Designing a nanobody against PurS

The target is PurS, a subunit of the purine biosynthesis enzyme phosphoribosylformylglycinamidine synthase, from an unclassified Candidatus Micrarchaeota archaeon. The site combines one face of a helix with the neighbouring strand and a loop. Nothing here is measured experimentally: structures and binding effects alike are computational predictions.

Target sequence: MNFVIELIIEYKKGTNNPEGSTIMHELMLKNGYPMVKEVRTGKLLRITLDAKEESEAKSIVEKMCNELRLINPVANTYRIISVMKTT

Starting nanobody: QVQLQESGGGLVQAGGSLTLSCAVSGLVSSISTVGWFRQAPGKEREFVAAILRFSGITYYTDSVKGRFTISRDNAKNTVFLQMNSLKPEDTAVYYCAADRRILLGSYSEADEYDYWGQGTQVTVSS

Here is the predicted structure of the unmutated complex.
């Protein structure tokens, strides 16, 4: 079966996020949105893979993140936000 | 909304064994990383072990390697810490923690975990 996994890669807590800070300070705060308290950015990976079931799909993603070092793990973390069967 | 409940703490002699359990309830499908931390009186919380729920990949602090085993039973939404060859310095309150993220490189950082249990006391007598 084919699954589509949406994986967010974002900065871990407490790590500087220069892009988010620039968007907030240079655009949002300066243009009438002073209620904005924080902006953090990340990358979305939309991965289509073959698996027997949803739990196997999630296991494959965890293994890829651990083995392949898709990003610097000190600065960023991964979160699975959706898994959809596409059969 | 995720709730964690530890159990299995108690008093044990040095060299003995104990198994801690962490029952995970609520939106359990969202949890990727589960960890165990411990805190001795007057000390900061320290990392013990972590597991990635779906792959079963595990991490340990050096002082417990070969003595402690973290495992999970996803059918029961439960994570275990098997503690063997216990020493008096293992005496602490043990906390289960969980997070929605795959915490690579940060699984040992308590501040990264969003969900915490109440803790269970482990006392190792000499």
């Amino acid at each position: 079966m084919n699954f589509v996994i949406e994986l967010i890669i974002e900065y871990k807590k407490g790590t500087n996020n220069p892009e988010g800070s620039t968007i907030m300070h240079e655009l949002m705060l300066k243009n009438g949105y002073p209620m904005v308290k924080e902006v953090r950015t990340g990358k979305l990976l939309r991965i289509t893979l073959d698996a027997k079931e949803e739990s196997e799909a999630k296991s494959i993603v965890e293994k890829m993140c651990n083995e392949l070092r898709l990003i610097n793990p000190v600065a960023n973390t991964y979160r699975i936000i959706s898994v959809m069967k596409t059969t | 909304q995720v709730q964690l409940q530890e159990s299995g703490g108690g008093l044990v002699q040095a060299g003995g064994s104990l198994t801690l359990s962490c029952a995970v309830s609520g939106l359990v499908s969202s949890i990727s990383t589960v960890g165990w931390f411990r805190q001795a009186p007057g000390k900061e919380r320290e990392f013990v072990a972590a597991i990635l729920r779906f792959s079963g990949i595990t991490y340990y602090t050096d002082s417990v390697k070969g003595r402690f085993t973290i495992s999970r039973d996803n059918a029961k939404n439960t994570v275990f810490l098997q503690m063997n060859s216990l020493k008096p310095e293992d005496t602490a309150v043990y906390y289960c923690a969980a997070d929605r993220r795959i915490l690579l490189g940060s699984y040992s950082e308590a501040d990264e975990y969003d969900y915490w249990g109440q803790g269970t006391q482990v006392t190792v007598s000499s």

Numbering runs sequentially along each chain, without an antibody scheme. Initially the nanobody's CDR2 lies on the target helix around K58, E62 and N66. CDR3 follows the target strand from T77 to I80 and reaches the loop bearing K12 and K13. Every substitution is in the nanobody, and each step builds on the best design so far and is compared with it.

The first step makes R101Y and I102E in CDR3, and it scores far below the starting design. No reliable pose emerges, so the new contacts cannot be read. Originally R101 lies along the target strand, while I102 sits among target E62, Y78 and I80 and shares a backbone hydrogen bond with Y78. A carboxylate in that largely nonpolar spot, beside another glutamate, is a plausible cause.

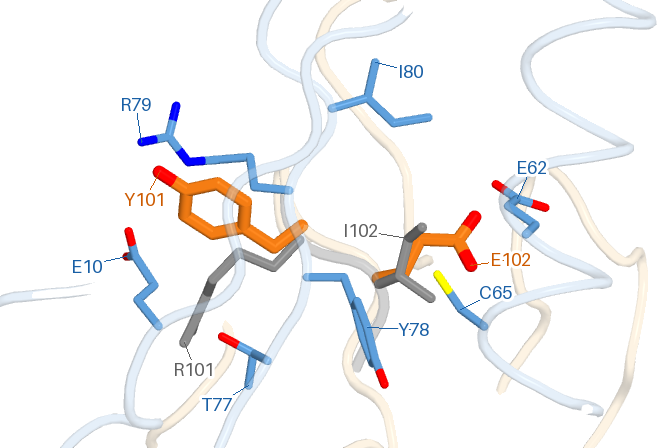
R101Y and I102E laid onto the earlier pose near target E62 and T77 to I80, with old side chains gray, new ones orange and target residues blue. Throughout, dashed lines are the polar contacts of just the one model drawn; only those that persist from model to model count as bonds in the text.

With R100V and I102L, the design ranks worse. Valine removes a positive charge near target R79 while still touching it. Leucine keeps the backbone bond to target Y78 but loses I80, suggesting that shape matters here as well as hydrophobicity. The starting design stays.

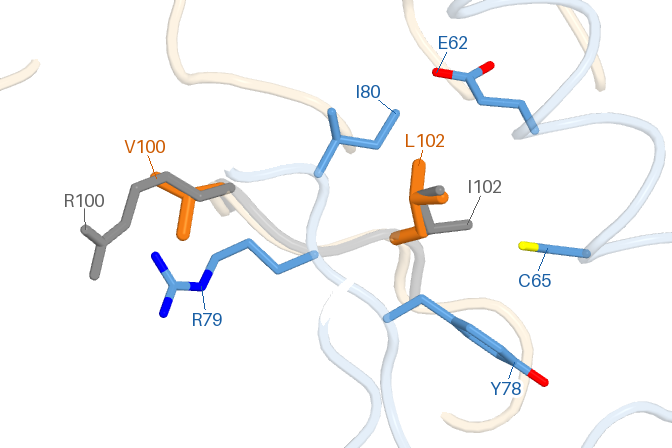
R100V and I102L beside target E62, Y78, R79 and I80.

Next come F54Y in CDR2 and V104 replacing leucine in CDR3 (L104V), and the predicted effect is positive. Tyrosine keeps the ring against target K58, S59 and E62 and also reaches the target's S55, though a backbone bond to S59 goes. The shorter valine holds target C65 and N66 but leaves Y78 in this model. Neither change can be credited alone, and both are carried forward.

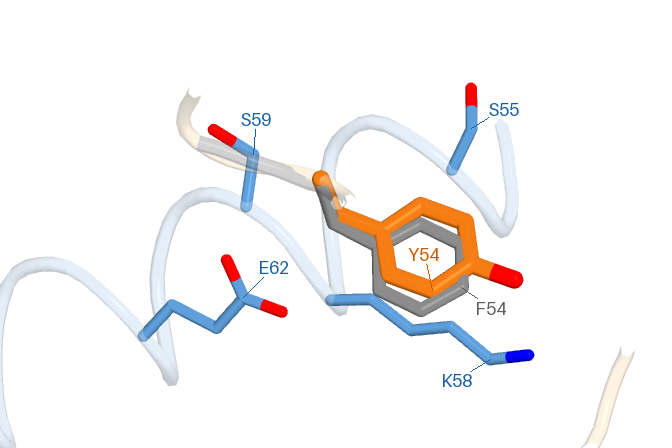
F54Y against target S55, K58, S59 and E62.

The CDR2 combination L52I, G56Y and I57N ranks far worse. Position 52 still touches target E62, and the tyrosine replacing a peripheral glycine finds no stable partner. Asparagine 57 keeps target N66 but loses K63, whose aliphatic stem suits isoleucine. The side-chain bond from nanobody S55 to target E62 also disappears. Losing the glycine may additionally strain the loop.

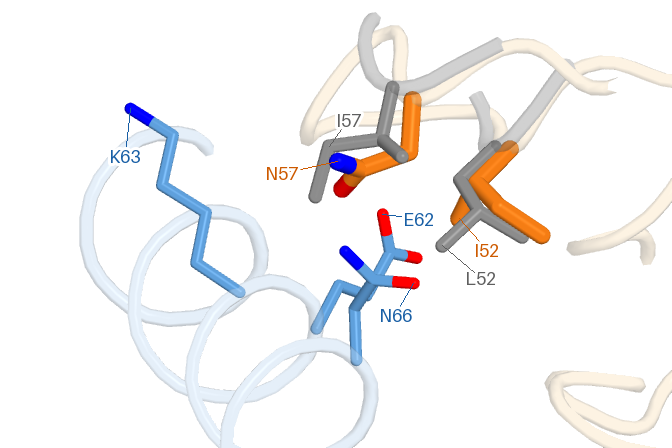
L52I and I57N near target E62, K63 and N66.

Pairing I102L with E109D underperforms in silico. Leucine retains target I80 this time but loses C65, again covering less than isoleucine. Aspartate, one methylene shorter than glutamate, no longer makes the salt bridge to target K12. Both losses could contribute.

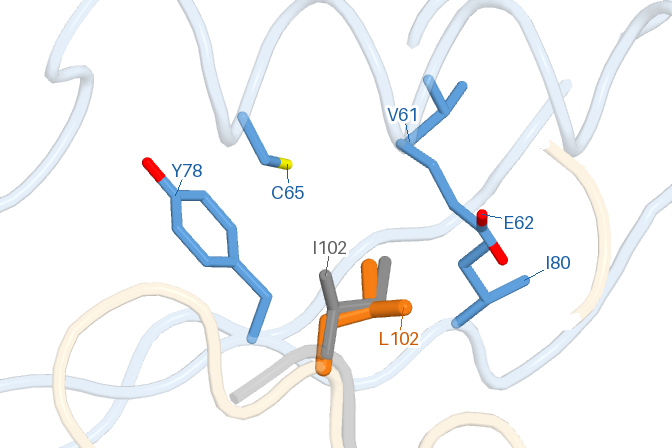
I102L among target V61, E62, C65, Y78 and I80.

S55H with D114E is inferior by the score. Histidine rests on target S59 and K63 and keeps the backbone bond to E62, but gives up serine's side-chain bond and may crowd nanobody I57, which loses K63. Glutamate 114 only grazes target K13, where aspartate forms a salt bridge, so conserving charge does not guarantee the pairing.

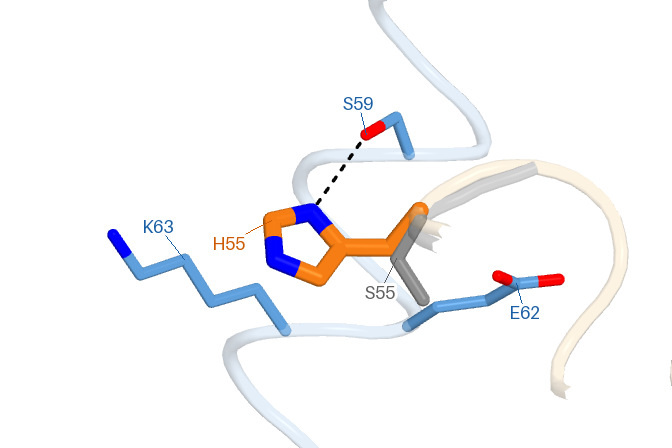
S55H beside target S59, E62 and K63.

For R53L, Y54F and R101Q together, the predicted effect is neutral. Position 53 only brushes target E62 with either residue, and phenylalanine covers the same helix residues as tyrosine. Glutamine 101 escapes the like charge of target K13 and hydrogen-bonds to T77, but leaves Y78 and R79, so gains and losses may cancel. The design from the third step remains the best so far.

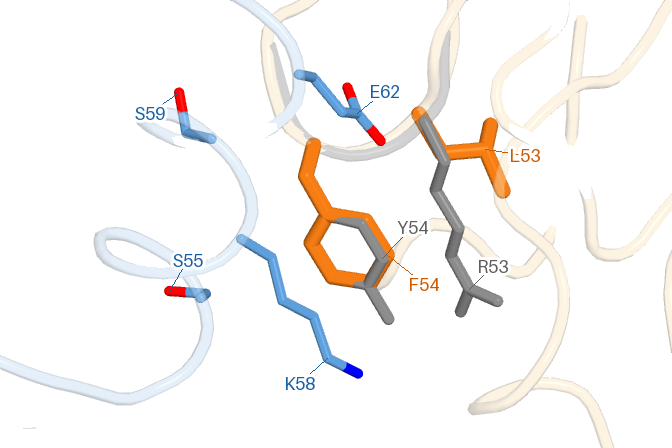
R53L and Y54F by target S55, K58, S59 and E62.

Introducing L52K and Y54H puts the design below the best so far. Lysine might seem a natural partner for target E62, yet it forms no salt bridge and largely loses leucine's contact. Histidine retains target K58 and E62 but not S55 or S59. Reduced coverage of the helix is a likely explanation.

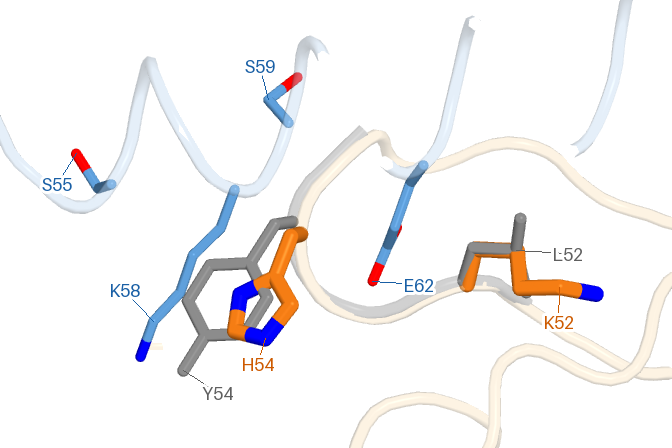
L52K and Y54H near target S55, K58, S59 and E62.

V104I and G105D leave the ranking essentially unchanged. Isoleucine adds target Y78 to valine's contacts with C65 and N66. Aspartate replaces a glycine that skims target P73 and makes a salt bridge to R69. The contacts do not explain why these additions bring no gain, and neither is kept.

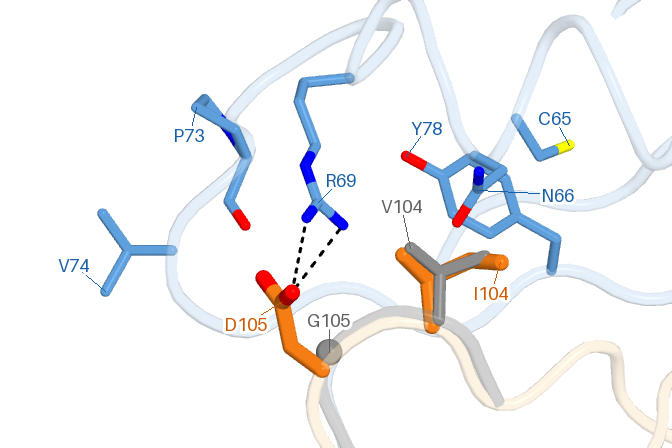
V104I and G105D near target C65, N66, R69, P73 and Y78.

A step combining S32H in CDR1 with I102K and G105Y scores far below the best design so far. The model cannot place this variant with confidence. The serine and glycine previously make only glancing contacts, whereas I102 is lodged between the target's helix and strand. As in the first step, charging that position is the natural suspect, although it is not tested alone.

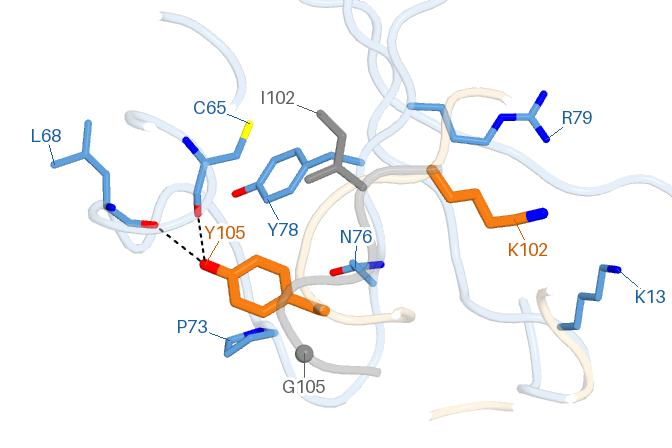
I102K and G105Y near target C65, L68, P73, Y78 and R79.

R53Y, Y54I and E112Y have a strongly negative predicted effect. Position 53 remains peripheral. Isoleucine 54 loses the target's S55 and the backbone bond to E62. Tyrosine 112 keeps glutamate's contacts with target K12 and K13 and adds T77, but the salt bridge from nanobody D114 to K13 vanishes. The cost may therefore arise at both ends of the interface.

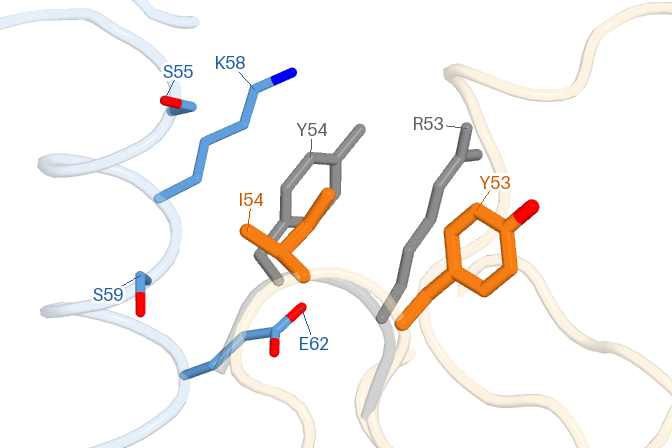
R53Y and Y54I beside target S55, K58, S59 and E62.

With Y54F and R101H, the design scores about level with the best so far. Phenylalanine again covers what tyrosine does. Histidine stays on the target strand, avoids the like charge of K13 and hydrogen-bonds to E10, while nanobody E112 loses its hold on K13. Arginine looks dispensable at 101, but these substitutions are not retained.

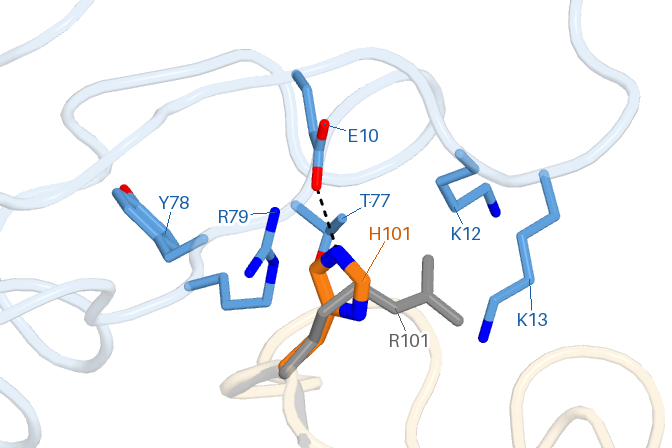
R101H among target E10, K12, K13 and T77 to R79.

The combination S32H, S55A and E112Q outperforms the best design so far in silico. Where serine hardly reaches the target, histidine 32 lies against K58 and I80 and hydrogen-bonds to E62. Alanine 55 gives up serine's side-chain bond to E62, keeps the backbone bond and touches target S59 and K63. Glutamine 112 preserves glutamate's contacts with the lysine loop. The histidine is an appealing explanation, though it is not isolated, and all three are carried forward.

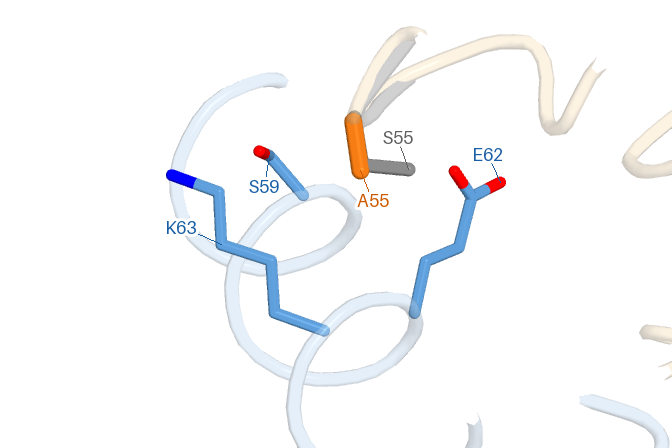
S55A next to target S59, E62 and K63.

H32Y with D99E ranks neither better nor worse. Tyrosine fills the space by target K58, E62 and I80 without histidine's hydrogen bond, suggesting that a ring here matters more than that bond. Position 99 stays at the fringe of target K13 with either acid. H32 and D99 remain.

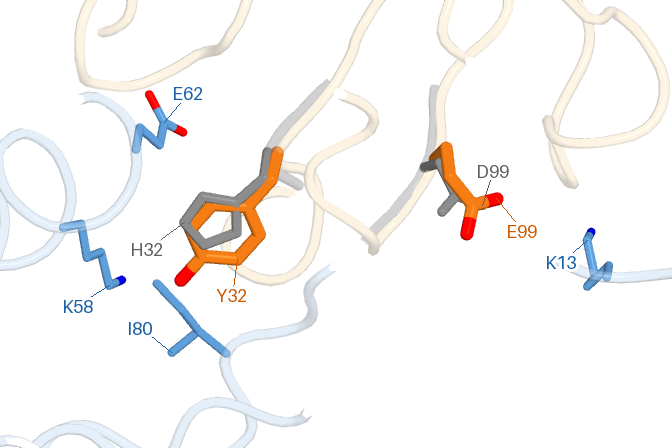
H32Y and D99E with target K13, K58, E62 and I80.

Reversing two CDR3 charges, R100E and R101D, yields a design that is superior by the score. The arginines sit near like charges, R100 by target R79 and R101 by target K13. Both new acids form salt bridges with R79, and D101 also hydrogen-bonds to T77 while staying against the strand. Nanobody D99 now pairs with K13 as well. Since earlier variants with uncharged replacements bring no gain, complementing this basic patch probably matters more than merely removing repulsion. Both substitutions are kept.

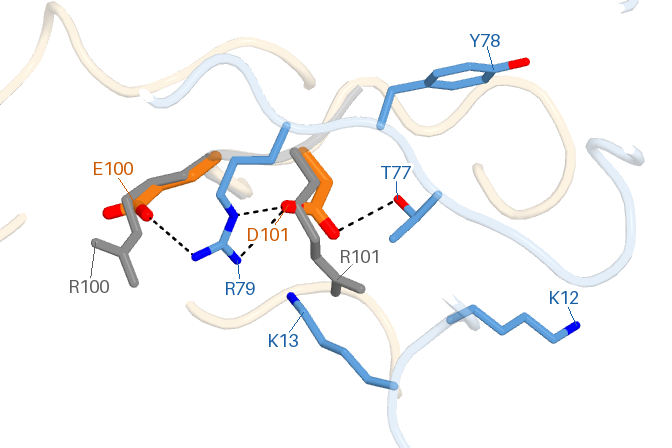
R100E and R101D facing target K12, K13 and T77 to R79.

D101E together with V104L ranks worse. The longer acid keeps the bond to target T77 and touches K13, but loses the salt bridge to R79. Leucine meets target C65, N66 and Y78, just as valine does in the current design. The missing bridge is the clearest explanation, though leucine may also fit less well.

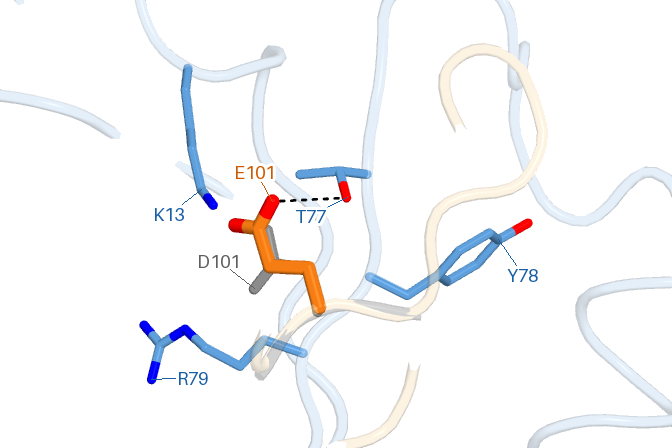
D101E alongside target K13, T77, Y78 and R79.

After I57T and E109R, the design is far inferior by the score. Threonine loses isoleucine's packing against target K63 and only skims N66. Arginine replaces the salt bridge to target K12 with two positive charges close together. Each echoes an earlier unfavorable step involving the same position.

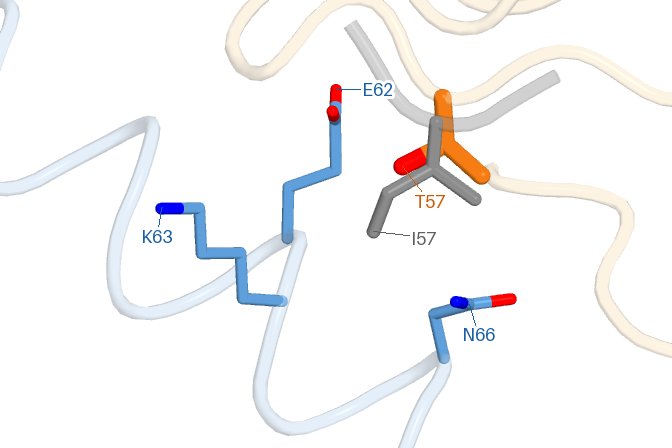
I57T near target E62, K63 and N66.

Y54L with G105Y underperforms in silico. Leucine keeps the backbone bond to target E62, but loses the target's S55 and the hydrogen bond that tyrosine makes to K58 in the current design. Tyrosine 105 gains contact with target Y78, which either fails to compensate or carries a cost of its own.

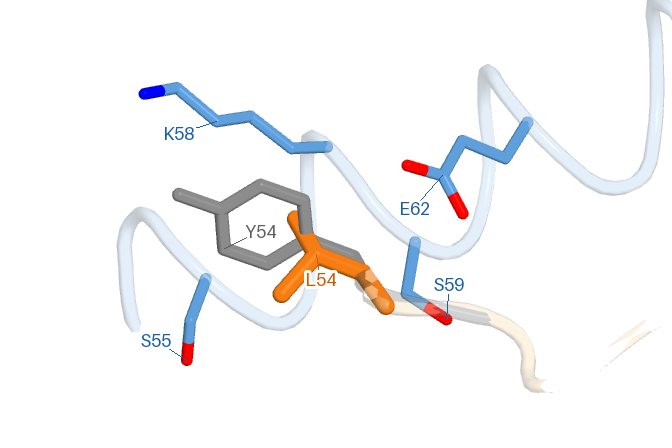
Y54L against target S55, K58, S59 and E62.

The best design overall is the one from the fifteenth step, carrying S32H, F54Y, S55A, R100E, R101D, L104V and E112Q. It ranks far better than the start, and its interface is predicted with confidence.

Final nanobody: QVQLQESGGGLVQAGGSLTLSCAVSGLVSSIHTVGWFRQAPGKEREFVAAILRYAGITYYTDSVKGRFTISRDNAKNTVFLQMNSLKPEDTAVYYCAADEDILVGSYSEADQYDYWGQGTQVTVSS

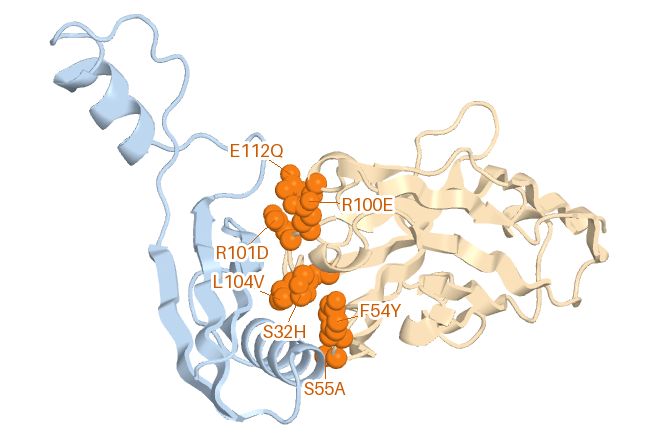
The whole final complex, with the target pale blue, the nanobody pale orange and side chains that differ from the start as orange spheres.

The predictions favor a binder that covers this target's helix closely and meets its basic patch with acids, with the caveat that every substitution is tested in company. On the helix they favor tyrosine or phenylalanine at nanobody position 54, a ring at 32, a small residue at 55, and nonpolar L52 and I57, with Y59 hydrogen-bonding to target N66. Between helix and strand they favor isoleucine at 102, its backbone bonded to target Y78, and valine or isoleucine at 104.

On the basic side, the favored arrangement is E100 and D101 against target R79, E109 against K12, and D99 and D114 against K13, while neutral glutamine serves at 112. Length appears to matter, since exchanging aspartate and glutamate at 101, 109 or 114 loses a modelled salt bridge. The predictions argue against charge or leucine at 102, smaller or aliphatic residues at 54, short polar residues at 57, and positive side chains facing the target's K12, K13 and R79.